# A nanobody against a T9SS sorting domain

A tyrosine stands on one strand of this site, among hydrophobic side chains, lysines and glutamates. The target is a T9SS type A sorting domain-containing protein from Aestuariivivens, possibly just one domain of it, and the binder is a 116-residue nanobody. Every structure here is computed, as is every judgment that binding rises, falls or holds.

Target: MPVEEFILNKTLNIFPNPLRHGNDITVSFGSLITVKASLYSITGKKIFQVNIENQDRKVINLTNLVNGVYMLKIEKGEALVTRKIVIMK

Starting nanobody: EVQLVESGGGLVQAGGSLGLSCSASGLGSNVLYIGWYRQAPGKQREFVARIQDDGSLLYADTVKGRFTISRDNAKNTVYLQMNSLKPEDTAVYYCSSIDIFSRRYWGQGTLVTVSS

The two are predicted to dock like this:
Amino acid sequence: MPVEEFILNKTLNIFPNPLRHGNDITVSFGSLITVKASLYSITGKKIFQVNIENQDRKVINLTNLVNGVYMLKIEKGEALVTRKIVIMK
Amino acid sequence: EVQLVESGGGLVQAGGSLGLSCSASGLGSNVLYIGWYRQAPGKQREFVARIQDDGSLLYADTVKGRFTISRDNAKNTVYLQMNSLKPEDTAVYYCSSIDIFSRRYWGQGTLVTVSS
């Protein structure tokens, strides 16, 4: 496992999760980072992608998504980390 | 059950070429990427190349321009064409994939030795 991937996996935090109220989640990296974030359905369909440049966090609006389980992929170069996102409004 | 089986490793002279294959089975539509890593003696496993779920390709800087990754969907096989080989390319090469649930899969590896 690359050192960068290990650090990203340890510092990545997503809240609220589950998303029970409101429409926004925050993806926090703990320090300034440049990454690509992609959200997938549990069937593997890519829903959206966003570039995050030199930020320690990103607010992502999920208004148009139904309740369910989604997977968020974070890429930094060759490093790849995924996280489960649950929408339960 | 996901299975990844590498083949094509062997001994090759510096400057030469070698093609590796990874036969994949049990991969579902939820695969994020499939690709190649390598581990030289006494070193950590390092990324070589991958094919993303959208078909985009990514290469390590150390192999860019010399290695080509490709896929034959009909045969469920991923290839790594290695050209202009150098002694520092000597390593065990592993096929690997990860799915959207963060499950990572590895093959058993195939040894490539590049002699000077």

Numbering runs sequentially along each chain rather than following an antibody scheme. All swaps are in the nanobody, and each mutant is built on and compared with the baseline, the best design so far.

## Around the target's glutamates

The first mutant combines p.Tyr33Arg in CDR1 with p.Asp54Ser in CDR2. Tyr33 rests on target Leu80, and Asp54 forms a salt bridge with target Lys46. Predicted binding is weaker, and the complex cannot be modelled reliably. Putting charge beside a leucine or removing a lysine's partner could each be responsible.

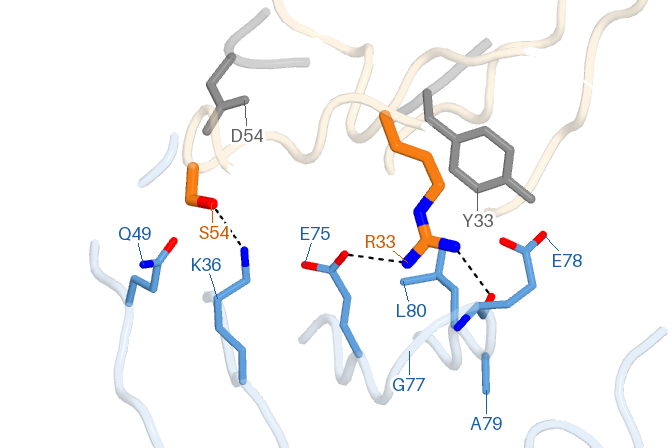
Swaps p.Tyr33Arg and p.Asp54Ser near target Glu75, Glu78 and Leu80, with old side chains gray, new ones orange and target residues blue. These views use one predicted model apiece and draw its polar contacts as dashes; the description keeps to bonds found in a majority of the models.

Next come p.Leu32Ile and p.Arg50Lys. In CDR1, Leu32 lies against target Tyr40 and Lys73; in CDR2, Arg50 pairs with target Glu75 and hydrogen-bonds to the backbone of Glu78. This pair also weakens predicted binding. Both swaps look conservative, yet the nanobody's placement becomes uncertain.

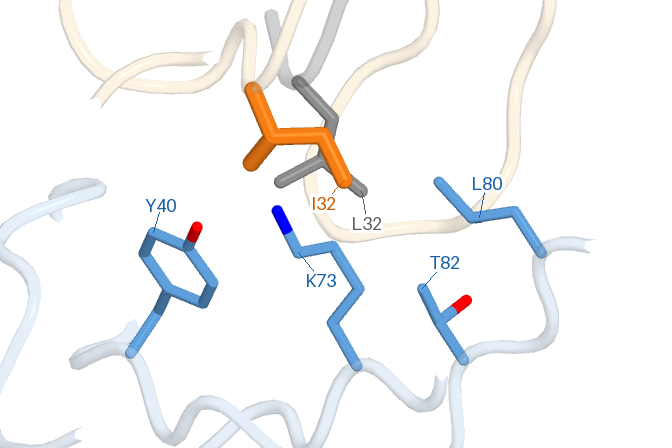
Swap p.Leu32Ile, with target Tyr40, Lys73, Leu80 and Thr82.

Taking p.Arg50Lys alone tests those links to Glu75 and Glu78. Predicted binding is again weaker, with no dependable docking. Lysine keeps the charge, so arginine's broad guanidinium, which donates hydrogen bonds in several directions, is probably what matters. This swap could account for the previous result, leaving Ile32 unjudged.

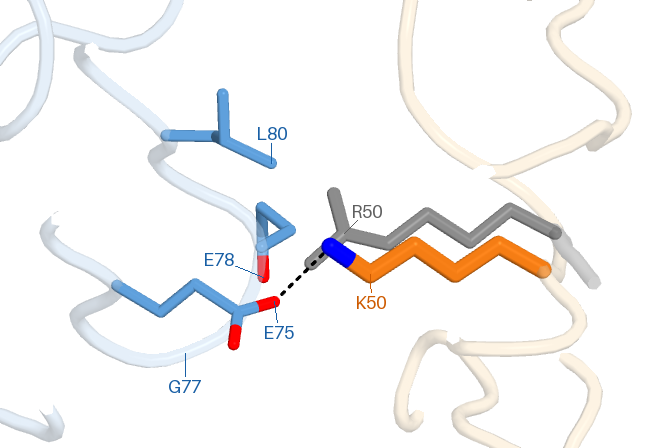
Swap p.Arg50Lys, with target Glu75, Gly77, Glu78 and Leu80.

Nearby, p.Gln52Asn shortens a CDR2 residue that only grazes target Glu75. Predicted binding is far stronger, and this mutant becomes the baseline. Asn52 also just grazes Glu75, so the contacts do not explain the gain. The shorter amide might suit the loop's own shape.

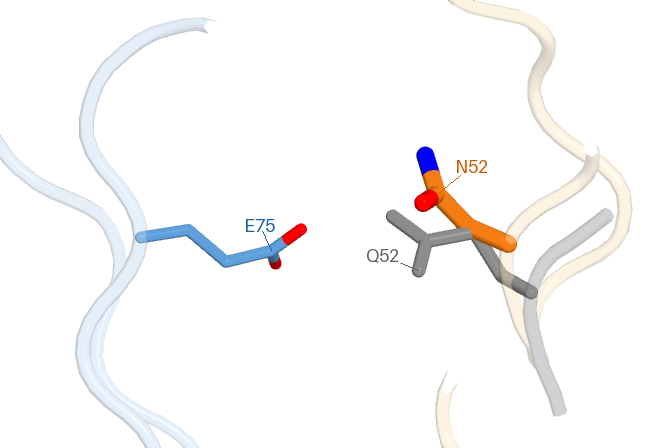
Swap p.Gln52Asn beside target Glu75.

## The hydrophobic patch and its rim

In CDR3, p.Phe101Leu replaces a ring that covers target Ile42 and Met71. The result is weaker predicted binding. Leu101 reaches only Met71, binder Ile100 loses Ile42 and its backbone hydrogen bond to target Thr82, and binder Ser29 loses its bond to the target's Thr43 backbone. The ring seems to help seat both loops.

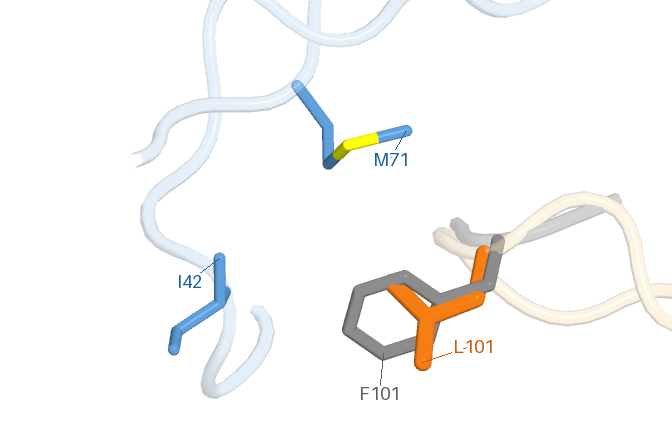
Swap p.Phe101Leu, with target Ile42 and Met71.

The swaps p.Val31Thr in CDR1 and p.Asp99Asn in CDR3 alter residues with no lasting hold on the target. Predicted binding comes out stronger, and both are carried forward. Neither new residue makes steady contact either, so the benefit may be indirect and cannot be assigned to one swap.

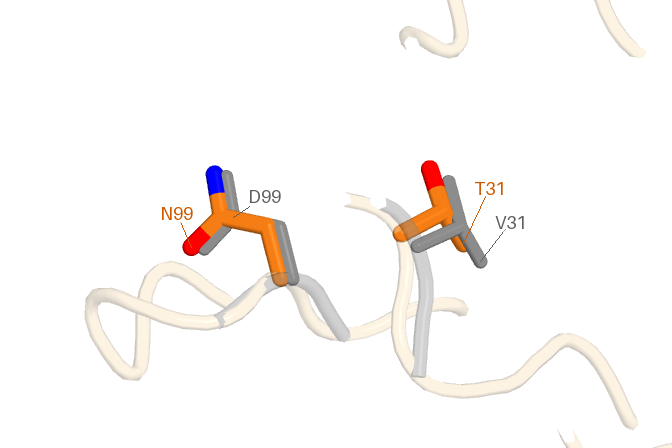
Swaps p.Val31Thr and p.Asp99Asn, with no target residue close enough to draw.

The same loops then receive p.Asn30Asp and p.Ile98Gly. Asn30 brushes target Thr43 and Gly44, while Ile98, which initially touched target Leu80, has no steady contact in this baseline. Together they strengthen predicted binding and join the baseline. Their own contacts are unchanged, but binder Arg50 gains a hydrogen bond to the target's Gly77 backbone, binder Arg104 pairs with target Glu5, and binder Leu32 leaves Leu80. The loops may be settling differently, though which swap drives this is unknown.

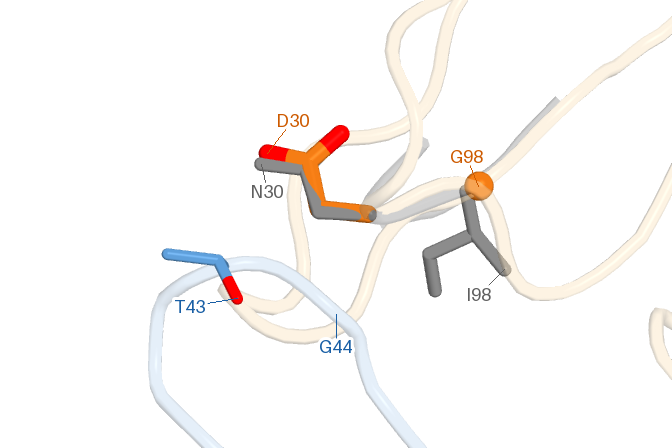
Swaps p.Asn30Asp and p.Ile98Gly, with target Thr43 and Gly44.

## Between Glu75 and Ile42 of the target

With p.Asn52Ala, the amide that skims target Glu75 gives way to a methyl group. Predicted binding is weaker. Ala52 has no steady contact, but glutamine had much the same contact as asparagine and also fared worse, so the preference may be for a compact polar group.

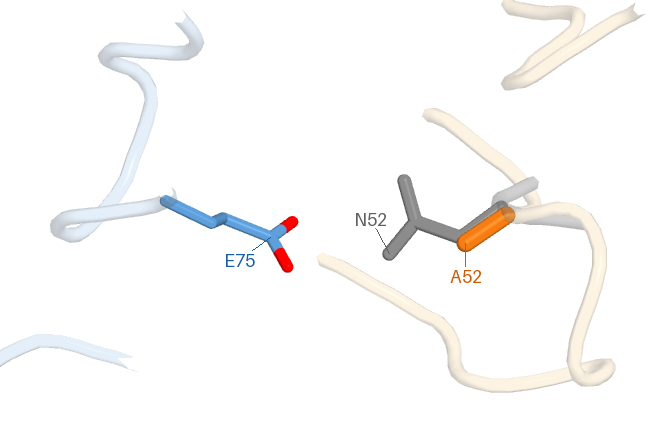
Swap p.Asn52Ala beside target Glu75.

Another mutant joins p.Ser29Gly in CDR1 to p.Asp53Val in CDR2. Ser29 hydrogen-bonds to the target's Thr43 backbone; Asp53 lies against and hydrogen-bonds to target Tyr40, and now also pairs with Lys73. Predicted binding becomes far weaker. Gly29 merely skirts Thr43 and Gly44, and Val53 hardly reaches Tyr40. The lost polar bonds are the likely cost, in unknown shares.

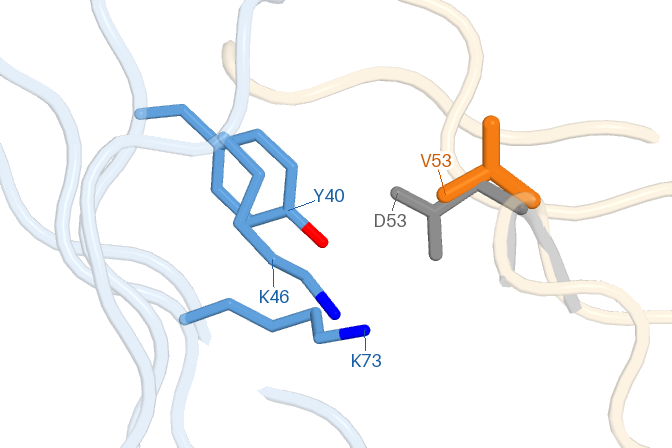
Swap p.Asp53Val, with target Tyr40, Lys46 and Lys73.

The swap p.Phe101Trp enlarges the ring over target Ile42 and Met71. Predicted binding is essentially unchanged, and the baseline keeps phenylalanine. Trp101 covers both residues, although binder Arg50 loses its bond to target Gly77. Given the leucine result, the patch seems to favor an aromatic ring without rewarding extra size.

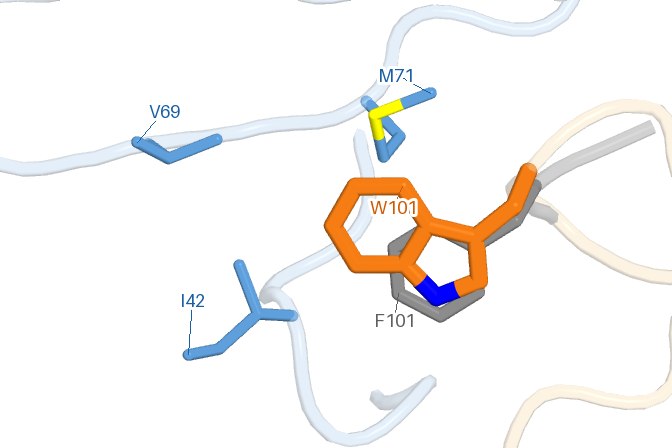
Swap p.Phe101Trp, with target Ile42, Val69 and Met71.

## The target's Tyr40 and the Glu75 to Glu78 turn

The pair p.Leu32Asp and p.Asp53Glu changes two residues that both contact target Tyr40 and Lys73. It gives weaker predicted binding. Asp32 forms a salt bridge with Lys73 but leaves Tyr40; Glu53 keeps Tyr40 but trades Lys73 for Lys46; binder Ile100 loses target Ile42. The rearranged charge pairs apparently do not repay the lost hydrophobic packing.

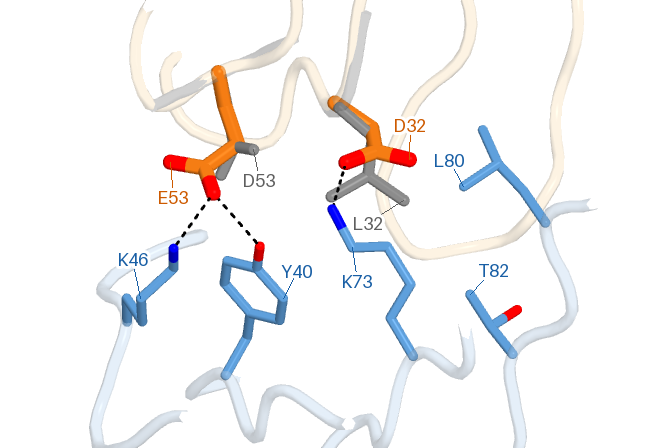
Swaps p.Leu32Asp and p.Asp53Glu, with target Tyr40, Lys46 and Lys73.

In CDR2, p.Arg50Lys is now combined with p.Leu58Ile. Arg50 engages target Glu75, Gly77 and Glu78, and Leu58 leans on Glu78. Predicted binding is much weaker. Ile58 retains its contact, but Lys50 keeps only the Glu78 backbone bond, which points to the arginine's loss without clearing isoleucine. New contacts from binder Leu32 to target Leu80 and binder Asp54 to target Lys36 do not compensate.

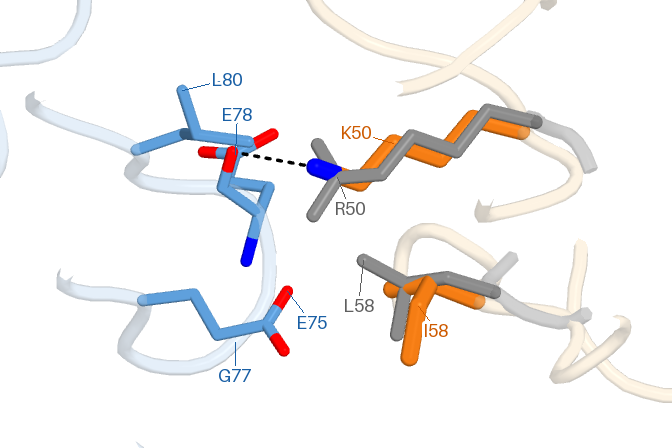
Swaps p.Arg50Lys and p.Leu58Ile, with target Glu75, Gly77 and Glu78.

Two leucines turn polar in p.Leu32Gln and p.Leu58Arg, the first from its seat on target Tyr40 and Lys73, the second from Glu78. Far weaker predicted binding follows. Gln32 still meets Tyr40 and hydrogen-bonds to Lys73. Arg58 leaves Glu78 and pairs with Glu75, but comes close to target Lys36, which binder Asp54 now engages. Repulsion from that lysine and reduced nonpolar contact may both contribute.

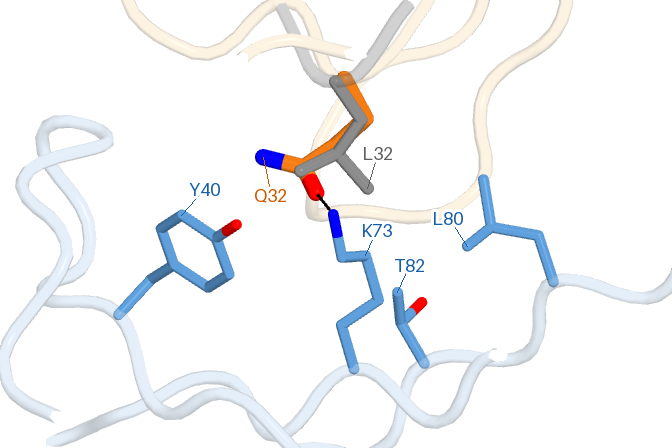
Swap p.Leu32Gln, with target Tyr40, Lys73, Leu80 and Thr82.

The swaps p.Asp53Tyr and p.Ser102Arg replace the partner of target Tyr40 and Lys73 and a CDR3 serine hydrogen-bonded to target Thr82. Predicted binding is far weaker, and no trustworthy arrangement emerges. Both new side chains are much larger, so either could crowd the interface.

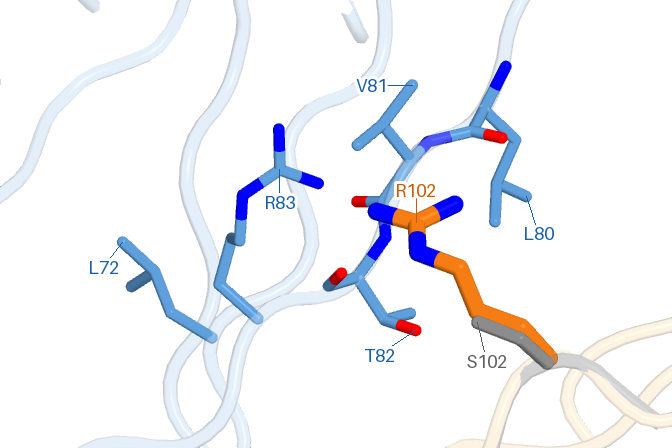
Swap p.Ser102Arg laid onto the baseline's pose, with target Leu80, Val81, Thr82 and Arg83.

On its own, p.Leu58Glu puts an acid where leucine rests against target Glu78. This weakens predicted binding. Glu58 shifts onto Gly77 and sits near the like-charged Glu75, while binder Asn52 gains a hydrogen bond to Glu75 and binder Asp54 pairs with target Lys36. With both target charges nearby, a neutral side chain probably fits position 58 best.

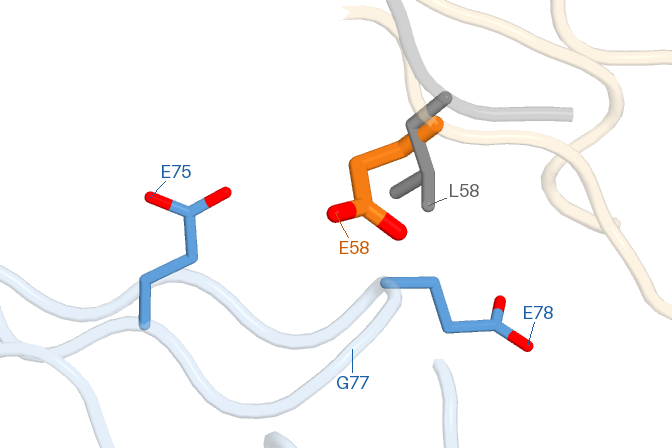
Swap p.Leu58Glu, with target Glu75, Gly77 and Glu78.

Next, p.Arg50Lys accompanies p.Asn52His, changing both the arginine that spans the target's turn and the asparagine that brushes Glu75. Predicted binding is far weaker. His52 hydrogen-bonds to Glu75, binder Tyr37 bonds to Glu78 and binder Leu32 touches Leu80, but Lys50 misses Glu75 and Gly77. Those additions apparently cannot replace arginine's network, and histidine's own effect is unresolved.

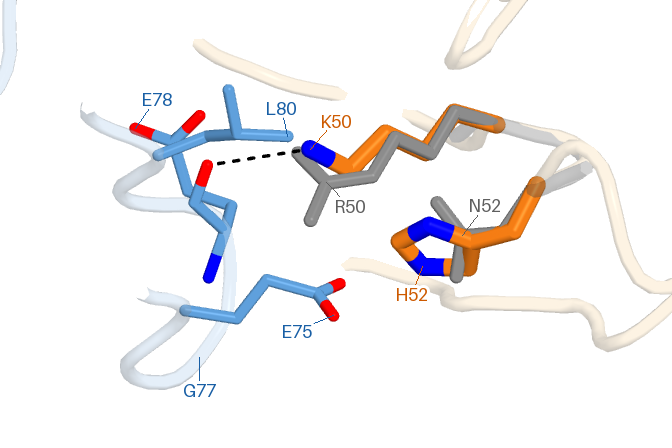
Swaps p.Arg50Lys and p.Asn52His, with target Glu75, Gly77 and Glu78.

## Across the target's Tyr40, Met71 and Thr82

One mutant carries p.Leu32Trp and p.Ile100Ser. Leu32 contacts target Tyr40 and Lys73, while Ile100 in CDR3 nestles among Tyr40, Ile42 and Met71 and bonds to Thr82 through its backbone. Predicted binding is much weaker, and the binding mode is uncertain. Tryptophan may be too bulky, serine too small and polar, or both.

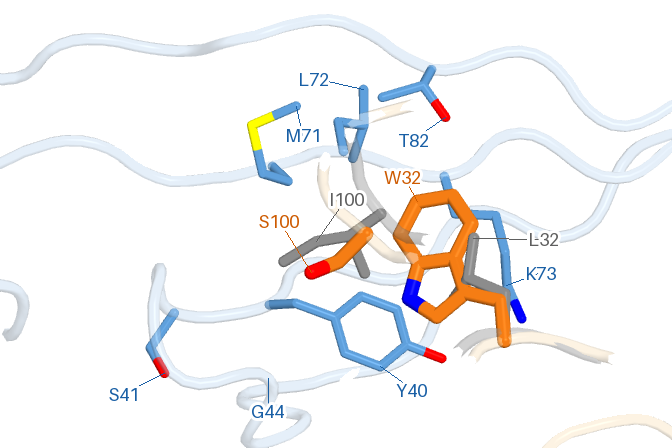
Swaps p.Leu32Trp and p.Ile100Ser, with target Tyr40, Met71, Lys73 and Thr82.

The subtler p.Ile100Val removes one carbon from the side chain touching target Tyr40, Ile42 and Met71. Predicted binding is weaker here too. Val100 keeps Tyr40, Met71 and the Thr82 bond but loses Ile42, and binder Arg50 loses target Gly77. Isoleucine's full reach seems necessary to fill the patch.

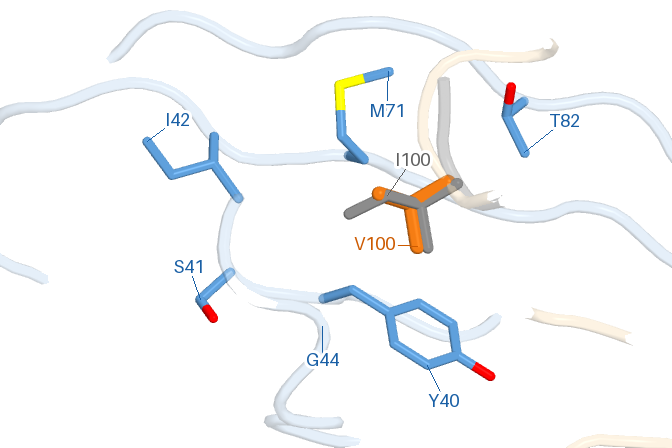
Swap p.Ile100Val, with target Tyr40, Ile42, Met71 and Thr82.

The pair p.Leu32Phe and p.Ser102Asn enlarges the residue on target Tyr40 and Lys73 and the one bonded to target Thr82. It leaves predicted binding far weaker. Phe32 keeps leucine's partners, but Asn102 scarcely meets Thr82, and binder Ile100 loses its backbone bond there. Either larger residue might be pushing CDR3 off that strand.

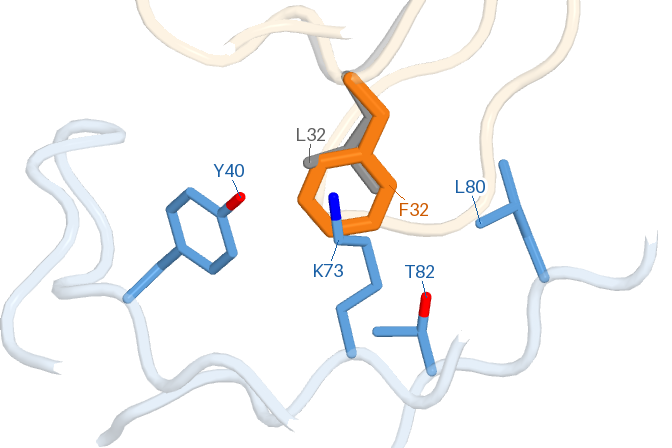
Swap p.Leu32Phe, with target Tyr40, Lys73, Leu80 and Thr82.

## What the target wants

The best design carries p.Asn30Asp, p.Val31Thr, p.Gln52Asn, p.Ile98Gly and p.Asp99Asn. Its predicted binding is far stronger than the starting nanobody's, and its interface is modelled with confidence.

Final nanobody: EVQLVESGGGLVQAGGSLGLSCSASGLGSDTLYIGWYRQAPGKQREFVARINDDGSLLYADTVKGRFTISRDNAKNTVYLQMNSLKPEDTAVYYCSSGNIFSRRYWGQGTLVTVSS

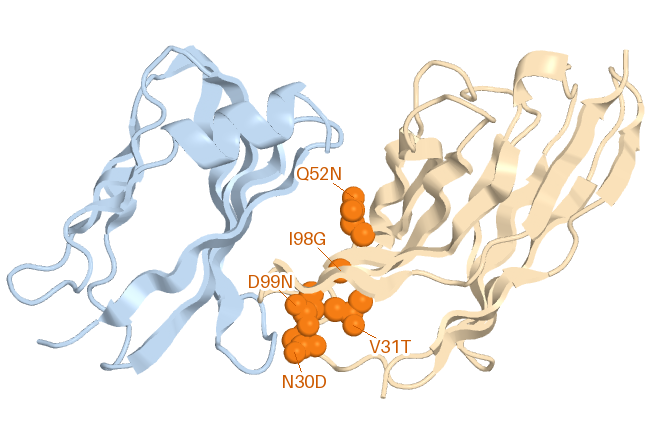
The final complex, with the target pale blue, the binder pale orange and side chains that differ from the start as orange spheres.

The predictions favor arginine at binder position 50 to span target Glu75, Gly77 and Glu78, with a compact asparagine at 52 and a neutral leucine at 58. Over target Ile42 and Met71, they favor isoleucine at 100 and an aromatic ring at 101.

On evidence from paired swaps, they also favor binder Leu32 and Asp53 against target Tyr40 and Lys73, Asp54 facing target Lys46, and small serines at 29 and 102 for target Thr43 and Thr82. Binder Phe47 on target Glu78 and Arg104 on target Glu5 complete the interface but are untested.

The changes to avoid are lysine at 50, charge at 58, smaller side chains at 100 or 101, and probably extra bulk at 32 or 102. Every predicted gain comes from residues that touch the target lightly or not at all, so the predictions favor keeping the main contacts and tuning the loops around them.